# Minibinder variants against a Vibrio zinc ribbon protein

The starting design was a 93-residue minibinder that sat with two helices against a TFIIB-type zinc ribbon-containing protein from Vibrio.

Target sequence: MEIVTKECFICSLASSAFEIDHNNGFDVSCSSCGRYAMTHSVVDNLTNARRKEIKALLRKAKDKQGYYYISQNVKKELEPVWVDKT

Starting design: NEELRQEIMAIANEAEDALAERGLEDLADKLFDTNMAVAAVISMEHPKTLAELKKDIKTLISGLETIRKLAKTDDDKAVVDEYIAKQEKAKNN

This is the structural model for those sequences.
């Protein structure tokens, strides 16, 4: 696992990230947004409207054990899945 | 200059989150639009100069002043004023 410094896909602050799912996505740790995972398809199709929607989800994840894995379905709608930390 | 960019965007995101925490989600969403407009410019081919960053700070302060005008209570306005002061301090360093 190679952790790299990368701008957060949501807020553009410096963050730590690594590739997941056979290089199909990123696991990101952002000091502002918290931890989230995001598929390449979501990254490639980000808009400011989608960033705002995702940011609202990440705010709700505060103070909870876990993180959102964010993908999109065949209709290109965001499909967040909660991943528990144990 | 990268350190200054990180500082001003951190202040901007903290302000956004503070508004959301106080239940002012409509104001947080409005502030998000300004913050993202500034953040989107960072994907340019060239690193930003100090002059460009100071322009970005003025844009961020203008967005906060708009939120301050929309805030209804003195306590909410005081929260916004805290972040305006932080951005002013960053601009003058």
């Amino acid at each position: 696992m190679e952790i790299v410094t990368k701008e957060c896909f949501i807020c553009s602050l410096a963050s730590s990230a690594f590739e997941i799912d056979h290089n199909n996505g990123f696991d990101v740790s952002c000091s502002s947004c918290g931890r989230y995972a995001m598929t390449h398809s979501v990254v490639d199709n980000l808009t400011n409207a989608r960033r705002k929607e995702i940011k609202a989800l990440l705010r709700k994840a505060k103070d909870k054990q876990g993180y959102y894995y964010i993908s999109q379905n065949v209709k290109k709608e965001l499909e967040p899945v909660w991943v528990d930390k144990t | 200059n990268e350190e200054l960019r990180q500082e001003i965007m951190a202040i901007a995101n903290e302000a956004e989150d503070a508004l959301a925490e106080r239940g002012l989600e409509d104001l947080a969403d409005k502030l998000f639009d300004t913050n993202m407009a500034v953040a989107a410019v960072i994907s340019m081919e060239h690193p930003k100069t100090l002059a460009e960053l100071k322009k970005d700070i003025k844009t961020l302060i203008s967005g906060l002043e708009t939120i301050r005008k929309l805030a209804k209570t003195d306590d909410d306005k005081a929260v916004v004023d805290e972040y305006i002061a932080k951005q002013e301090k960053a601009k003058n360093n």

Binder helix 1 lay across target Leu13 and Ala14 and formed salt bridges to target Glu7, Lys55 and Arg59. Helix 2 rested on a basic target helix at Arg51, Lys52 and Lys55.

All structures and binding effects described here were computed, not measured. Each trial was built on the best design so far, called the parent, and compared with it. Residues belong to the binder unless marked as the target's.

## Contacts along both helices

Trial 1 changed Ala39, which grazed target Ser12, to Ser. Predicted affinity stayed level with the parent's. The new hydroxyl hydrogen-bonded to target Ser12, perhaps merely replacing a bond to water.

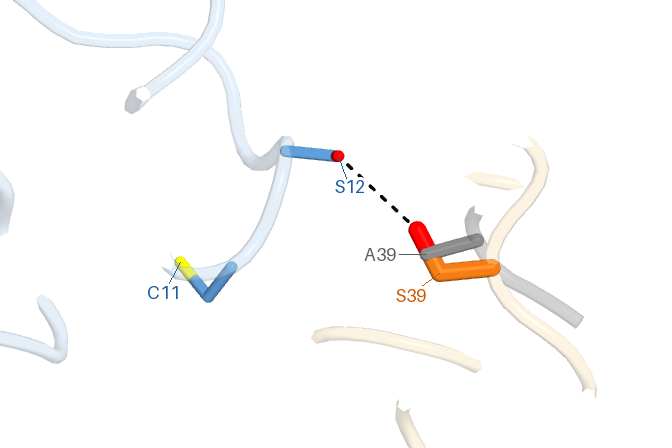
Ala39 to Ser beside target Cys11 and Ser12, with the old side chain gray, the new one orange and target residues blue. The close-ups each come from a single predicted structure, whose polar contacts are dashed; the discussion ignores those that don't recur across predictions.

Trial 2 combined Ala10 to Leu with Asp33 to Glu. Ala10 had rested on target Leu13, and Asp33 had paired with target Lys52. The computed verdict was that the pair mattered little. Glu33 kept the salt bridge, while Leu10, despite its size, only brushed target Leu13.

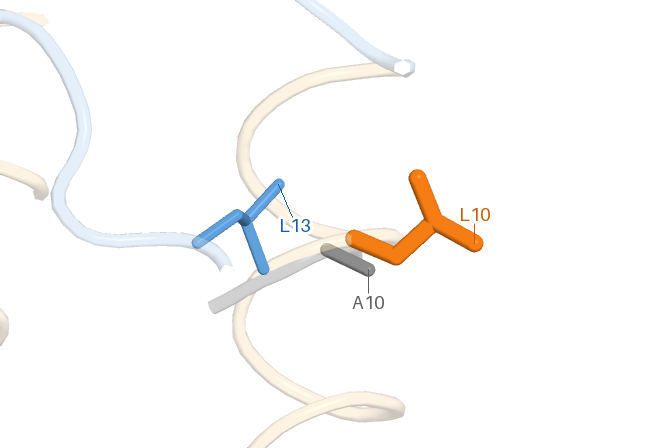
Ala10 to Leu beside target Leu13.

Trial 3 changed Gln6 to Ile and Ala28 to Tyr. Gln6 had contacted target Leu13 and Ala14, hydrogen-bonding to the latter's backbone, while Ala28 had skimmed target Arg59. Our calculations indicated that the mutations disfavored complex formation. No reliable pose emerged. Isoleucine's side chain cannot hydrogen-bond, though the bulky tyrosine may also have interfered.

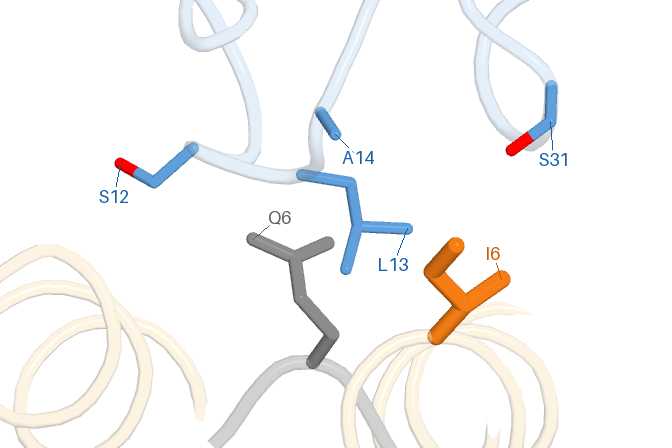
Gln6 to Ile with target Ser12, Leu13, Ala14 and Ser31.

Trial 4 changed Ala20, which leaned on target Arg59, to Gly. With glycine in place, the design was expected to bind about as well. Contacts from Gly20, Gln6 and Ala10 thinned, possibly offset by new salt bridges to target Arg59 and Lys62.

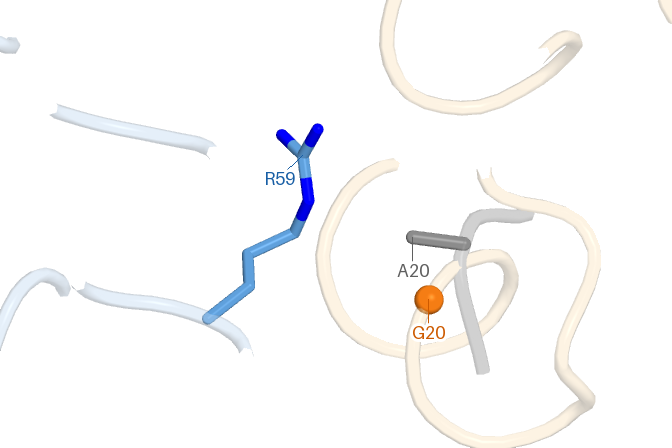
Ala20 to Gly beside target Arg59.

Trial 5 combined Met9 to Val with Glu16 to Lys. Met9 had covered target Leu13, and Glu16 had formed a salt bridge with target Arg59. Predicted affinity fell sharply. The binder could not be placed with confidence; charge repulsion at position 16 and poorer packing by valine were both plausible causes.

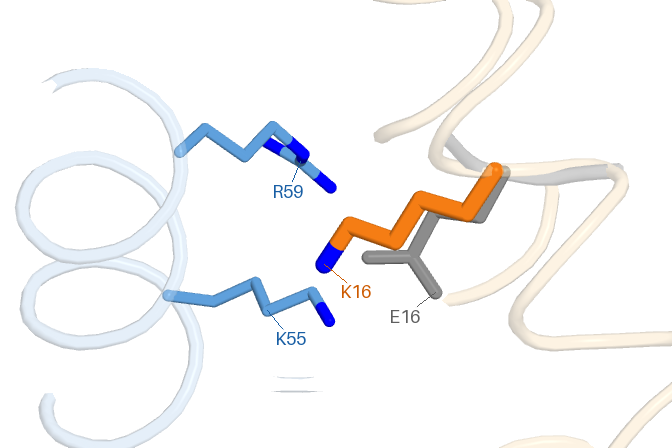
Glu16 to Lys, laid onto the parent's pose, with target Lys55 and Arg59.

## The target's basic helix and Leu13 patch

Trial 6 changed Phe32, which lay against target Arg51, Lys52 and Lys55, to Met. The mutation was computed to be beneficial, and this variant replaced the starting design as parent. Met32 kept those partners, Met36 gained packing against target Asn48 and Lys52, and Met44 reached target Ala14, although Arg5 lost its salt bridge. Flexible methionine may have fitted among the long basic side chains better than a rigid ring.

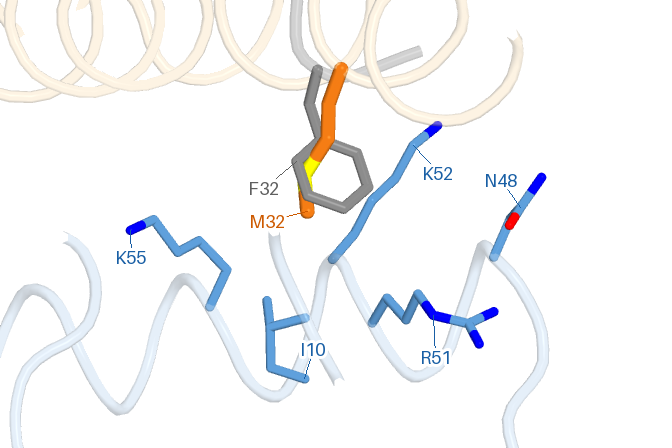
Phe32 to Met with target Ile10, Asn48, Arg51, Lys52 and Lys55.

Trial 7 changed Met9, on target Leu13, to Leu, and Glu45, which hardly reached target Glu7, to Arg. Our calculations indicated that the pair favored binding, and both mutations were carried forward. Leu9 contacted target Ser12 as well as Leu13, while Arg45 stayed peripheral. Either broader packing or relief of repulsion near target Glu7 could have helped.

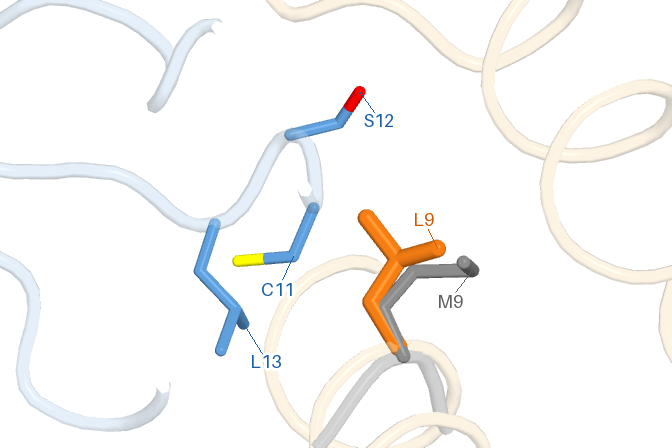
Met9 to Leu with target Cys11, Ser12 and Leu13.

Trial 8 combined Asp17 to His with Asp33 to Gln. Asp17 had bridged target Lys55 and Arg59, and Asp33 had paired with target Lys52. With these mutations, the design was expected to bind far worse. His17 hydrogen-bonded to target Ser32 and Gln33 to target Lys52, and Glu16 also lost its salt bridge. Neutral hydrogen bonds apparently substituted poorly for charge pairs on this basic surface.

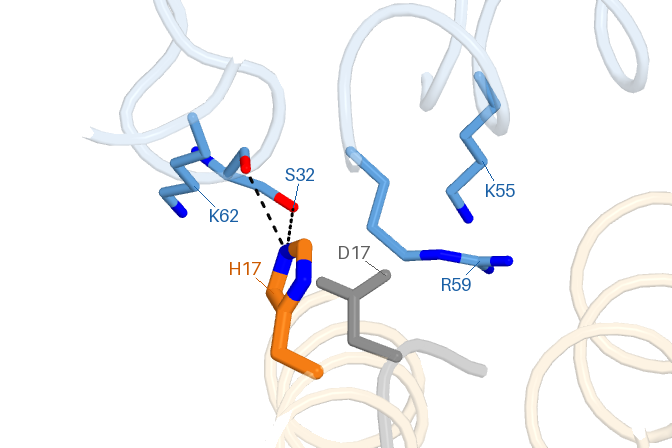
Asp17 to His with target Ser32, Lys55, Arg59 and Lys62.

## Helix 1 and neighbouring contacts

Trial 9 changed Glu2 to Phe and Met36 to Thr. Glu2 had grazed target Ala14, and Met36 had spanned target Asn48, Arg51 and Lys52. Predicted affinity was about unchanged, so the parent stayed. Phe2 settled against target Ala14 while the shorter Thr36 lost most of its contact, so opposing effects may have cancelled.

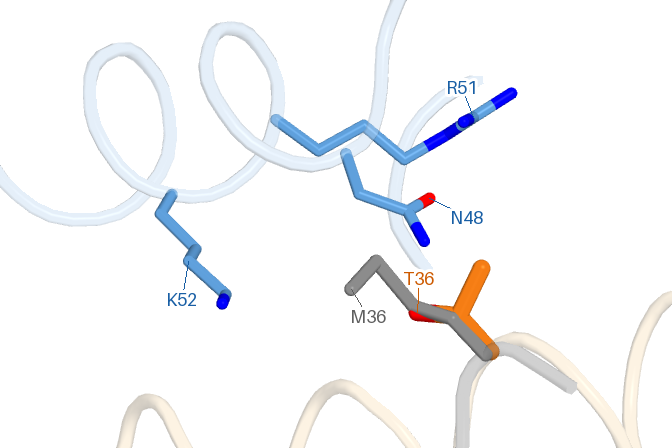
Met36 to Thr with target Asn48, Arg51 and Lys52.

Trial 10 changed Arg5, hydrogen-bonded to the backbone of target Ser12, to Gln, and Arg45, at the edge of target Glu7, to Lys. The modelled effect was negligible. Neither new residue held a lasting contact, suggesting that the arginines' contacts had added little in this parent.

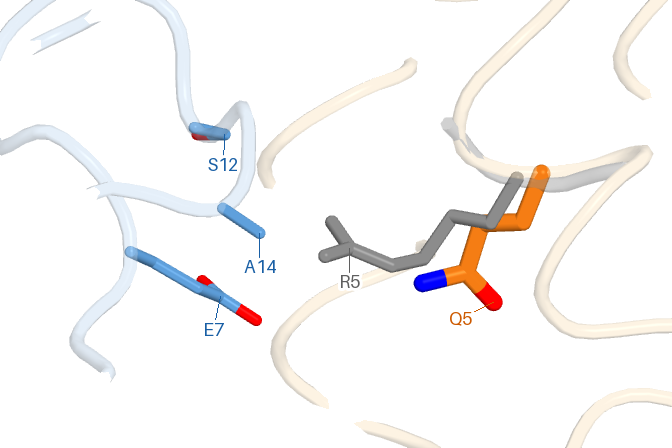
Arg5 to Gln with target Glu7, Ser12 and Ala14.

Trial 11 combined Leu9 to Pro with Glu16 to Arg. Leu9 had covered target Ser12 and Leu13, and Glu16 had paired with target Arg59. Our calculations indicated that the mutations strongly disfavored the complex, and they gave no dependable pose. Proline may have distorted helix 1, and arginine may have been repelled by target Arg59.

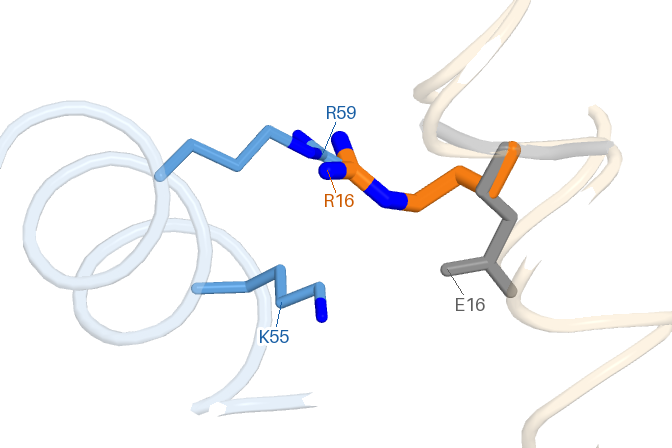
Glu16 to Arg, laid onto the parent's pose, with target Lys55 and Arg59.

## Helix 2 and the following loop

Trial 12 changed Asp29 to Ala and Ser43 to Thr. Asp29 had met target Lys52 through packing and a backbone hydrogen bond, while Ser43 had brushed target Glu7. With both in place, weaker binding was expected. Thr43 remained marginal and Ala29 scarcely reached target Lys52, a loss that could explain the decline.

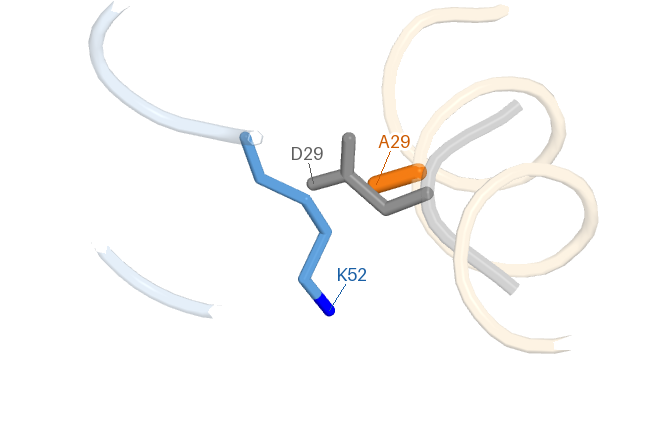
Asp29 to Ala beside target Lys52.

Trial 13 changed Asp29, on target Lys52, to Lys, and Met44 to Arg. Met44 had nestled against target Glu7 and Ala14, with a backbone hydrogen bond to the former. The variant lost predicted affinity. Lys29 formed a salt bridge with target Glu53, but Arg44 found no stable partner, and the new bridge seemingly failed to repay the lost contacts.

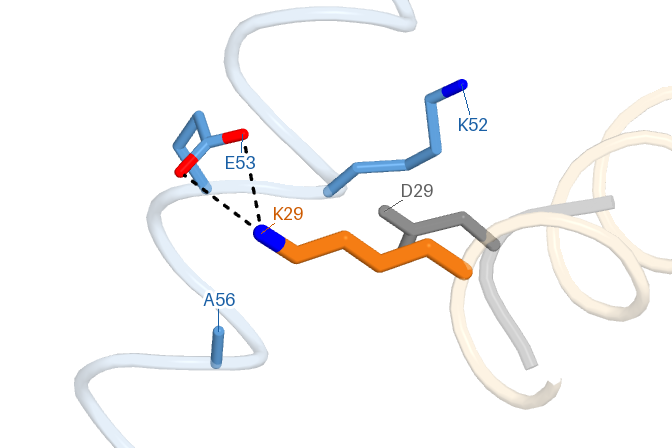
Asp29 to Lys with target Lys52, Glu53 and Ala56.

Trial 14 made the single mutation Met44 to Trp, at the same contact with target Glu7 and Ala14. The computed verdict was unfavorable. Trp44 kept no consistent hold on the target, suggesting that its large, rigid ring could not fit where methionine had.

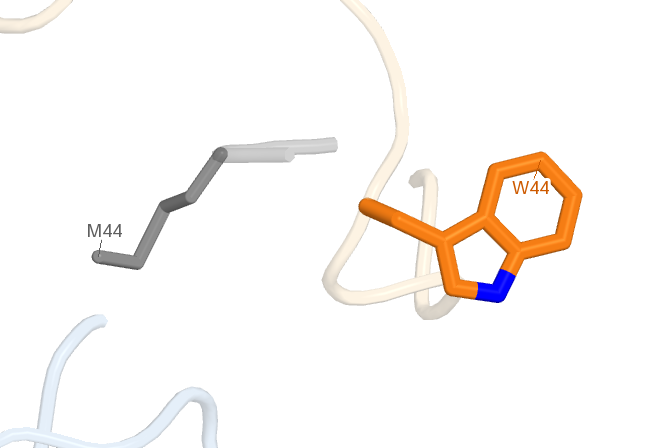
Met44 to Trp, with the parent laid onto the variant's pose.

## The flanks at target Ala14 and Arg59

Trial 15 combined Glu2 to Phe with His46 to Lys. Glu2 had skimmed target Ala14, and His46 had lacked a regular partner. Our calculations indicated that the pair favored complex formation, and the variant became the parent. Phe2 packed against target Ala14 and Asn13 hydrogen-bonded to target Ser32, while Lys46 remained unengaged. The nonpolar contact may have helped with Met36 retained, unlike in trial 9, but neither mutation was tested alone.

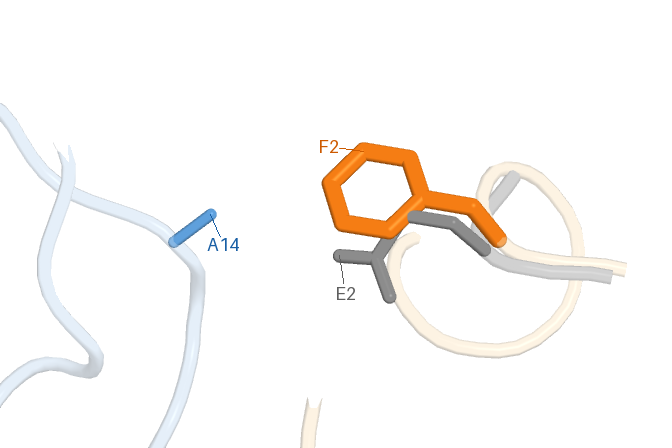
Glu2 to Phe beside target Ala14.

Trial 16 changed Asp17 to Gln and Met32 to Gln. Asp17 had bridged target Lys55 and Arg59, and Met32 had lain against target Arg51, Lys52 and Lys55. With both glutamines, the design was expected to bind worse. Each hydrogen-bonded to target Arg59, but the salt bridges from position 17 and the packing of position 32 against target Arg51 disappeared. Either loss could have been responsible.

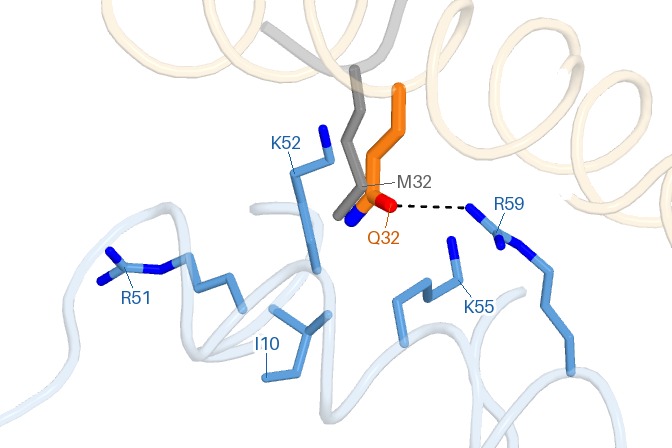
Met32 to Gln with target Ile10, Arg51, Lys52, Lys55 and Arg59.

## The whole interface

The best design came from trial 15 and carried Glu2 to Phe, Met9 to Leu, Phe32 to Met, Glu45 to Arg and His46 to Lys. It was predicted to bind far better than the start, with a confidently modelled interface.

Final design: NFELRQEILAIANEAEDALAERGLEDLADKLMDTNMAVAAVISMRKPKTLAELKKDIKTLISGLETIRKLAKTDDDKAVVDEYIAKQEKAKNN

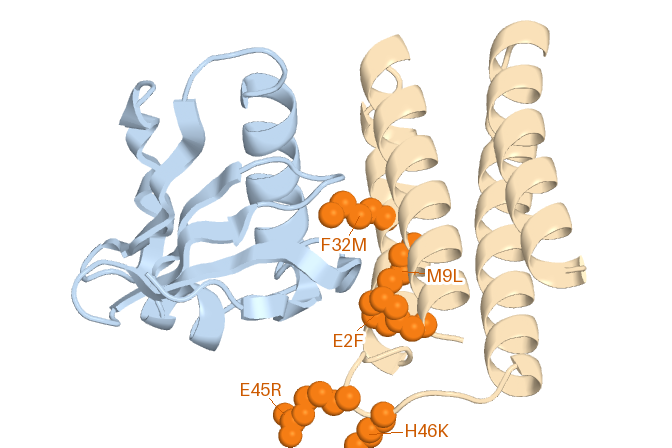
The final complex, with the target pale blue, the binder pale orange and side chains that differ from the start as orange spheres.

The predictions favored acidic residues facing the target's basic helix, with Glu16 and Asp17 toward target Lys55 and Arg59, and Asp29 and Asp33 toward target Lys52. Beside these they favored flexible nonpolar packing, most clearly from Met32 and possibly from Met36. Around target Leu13 and Ala14, the preferred design used nonpolar Phe2, Leu9 and Met44, plus a hydrogen bond from Gln6.

The predictions disfavored tryptophan at position 44. On the less certain evidence of paired mutations, they also argued against positive charge at 16 or 44, removing the acid at 17 or 29, proline or valine at 9, and isoleucine at 6.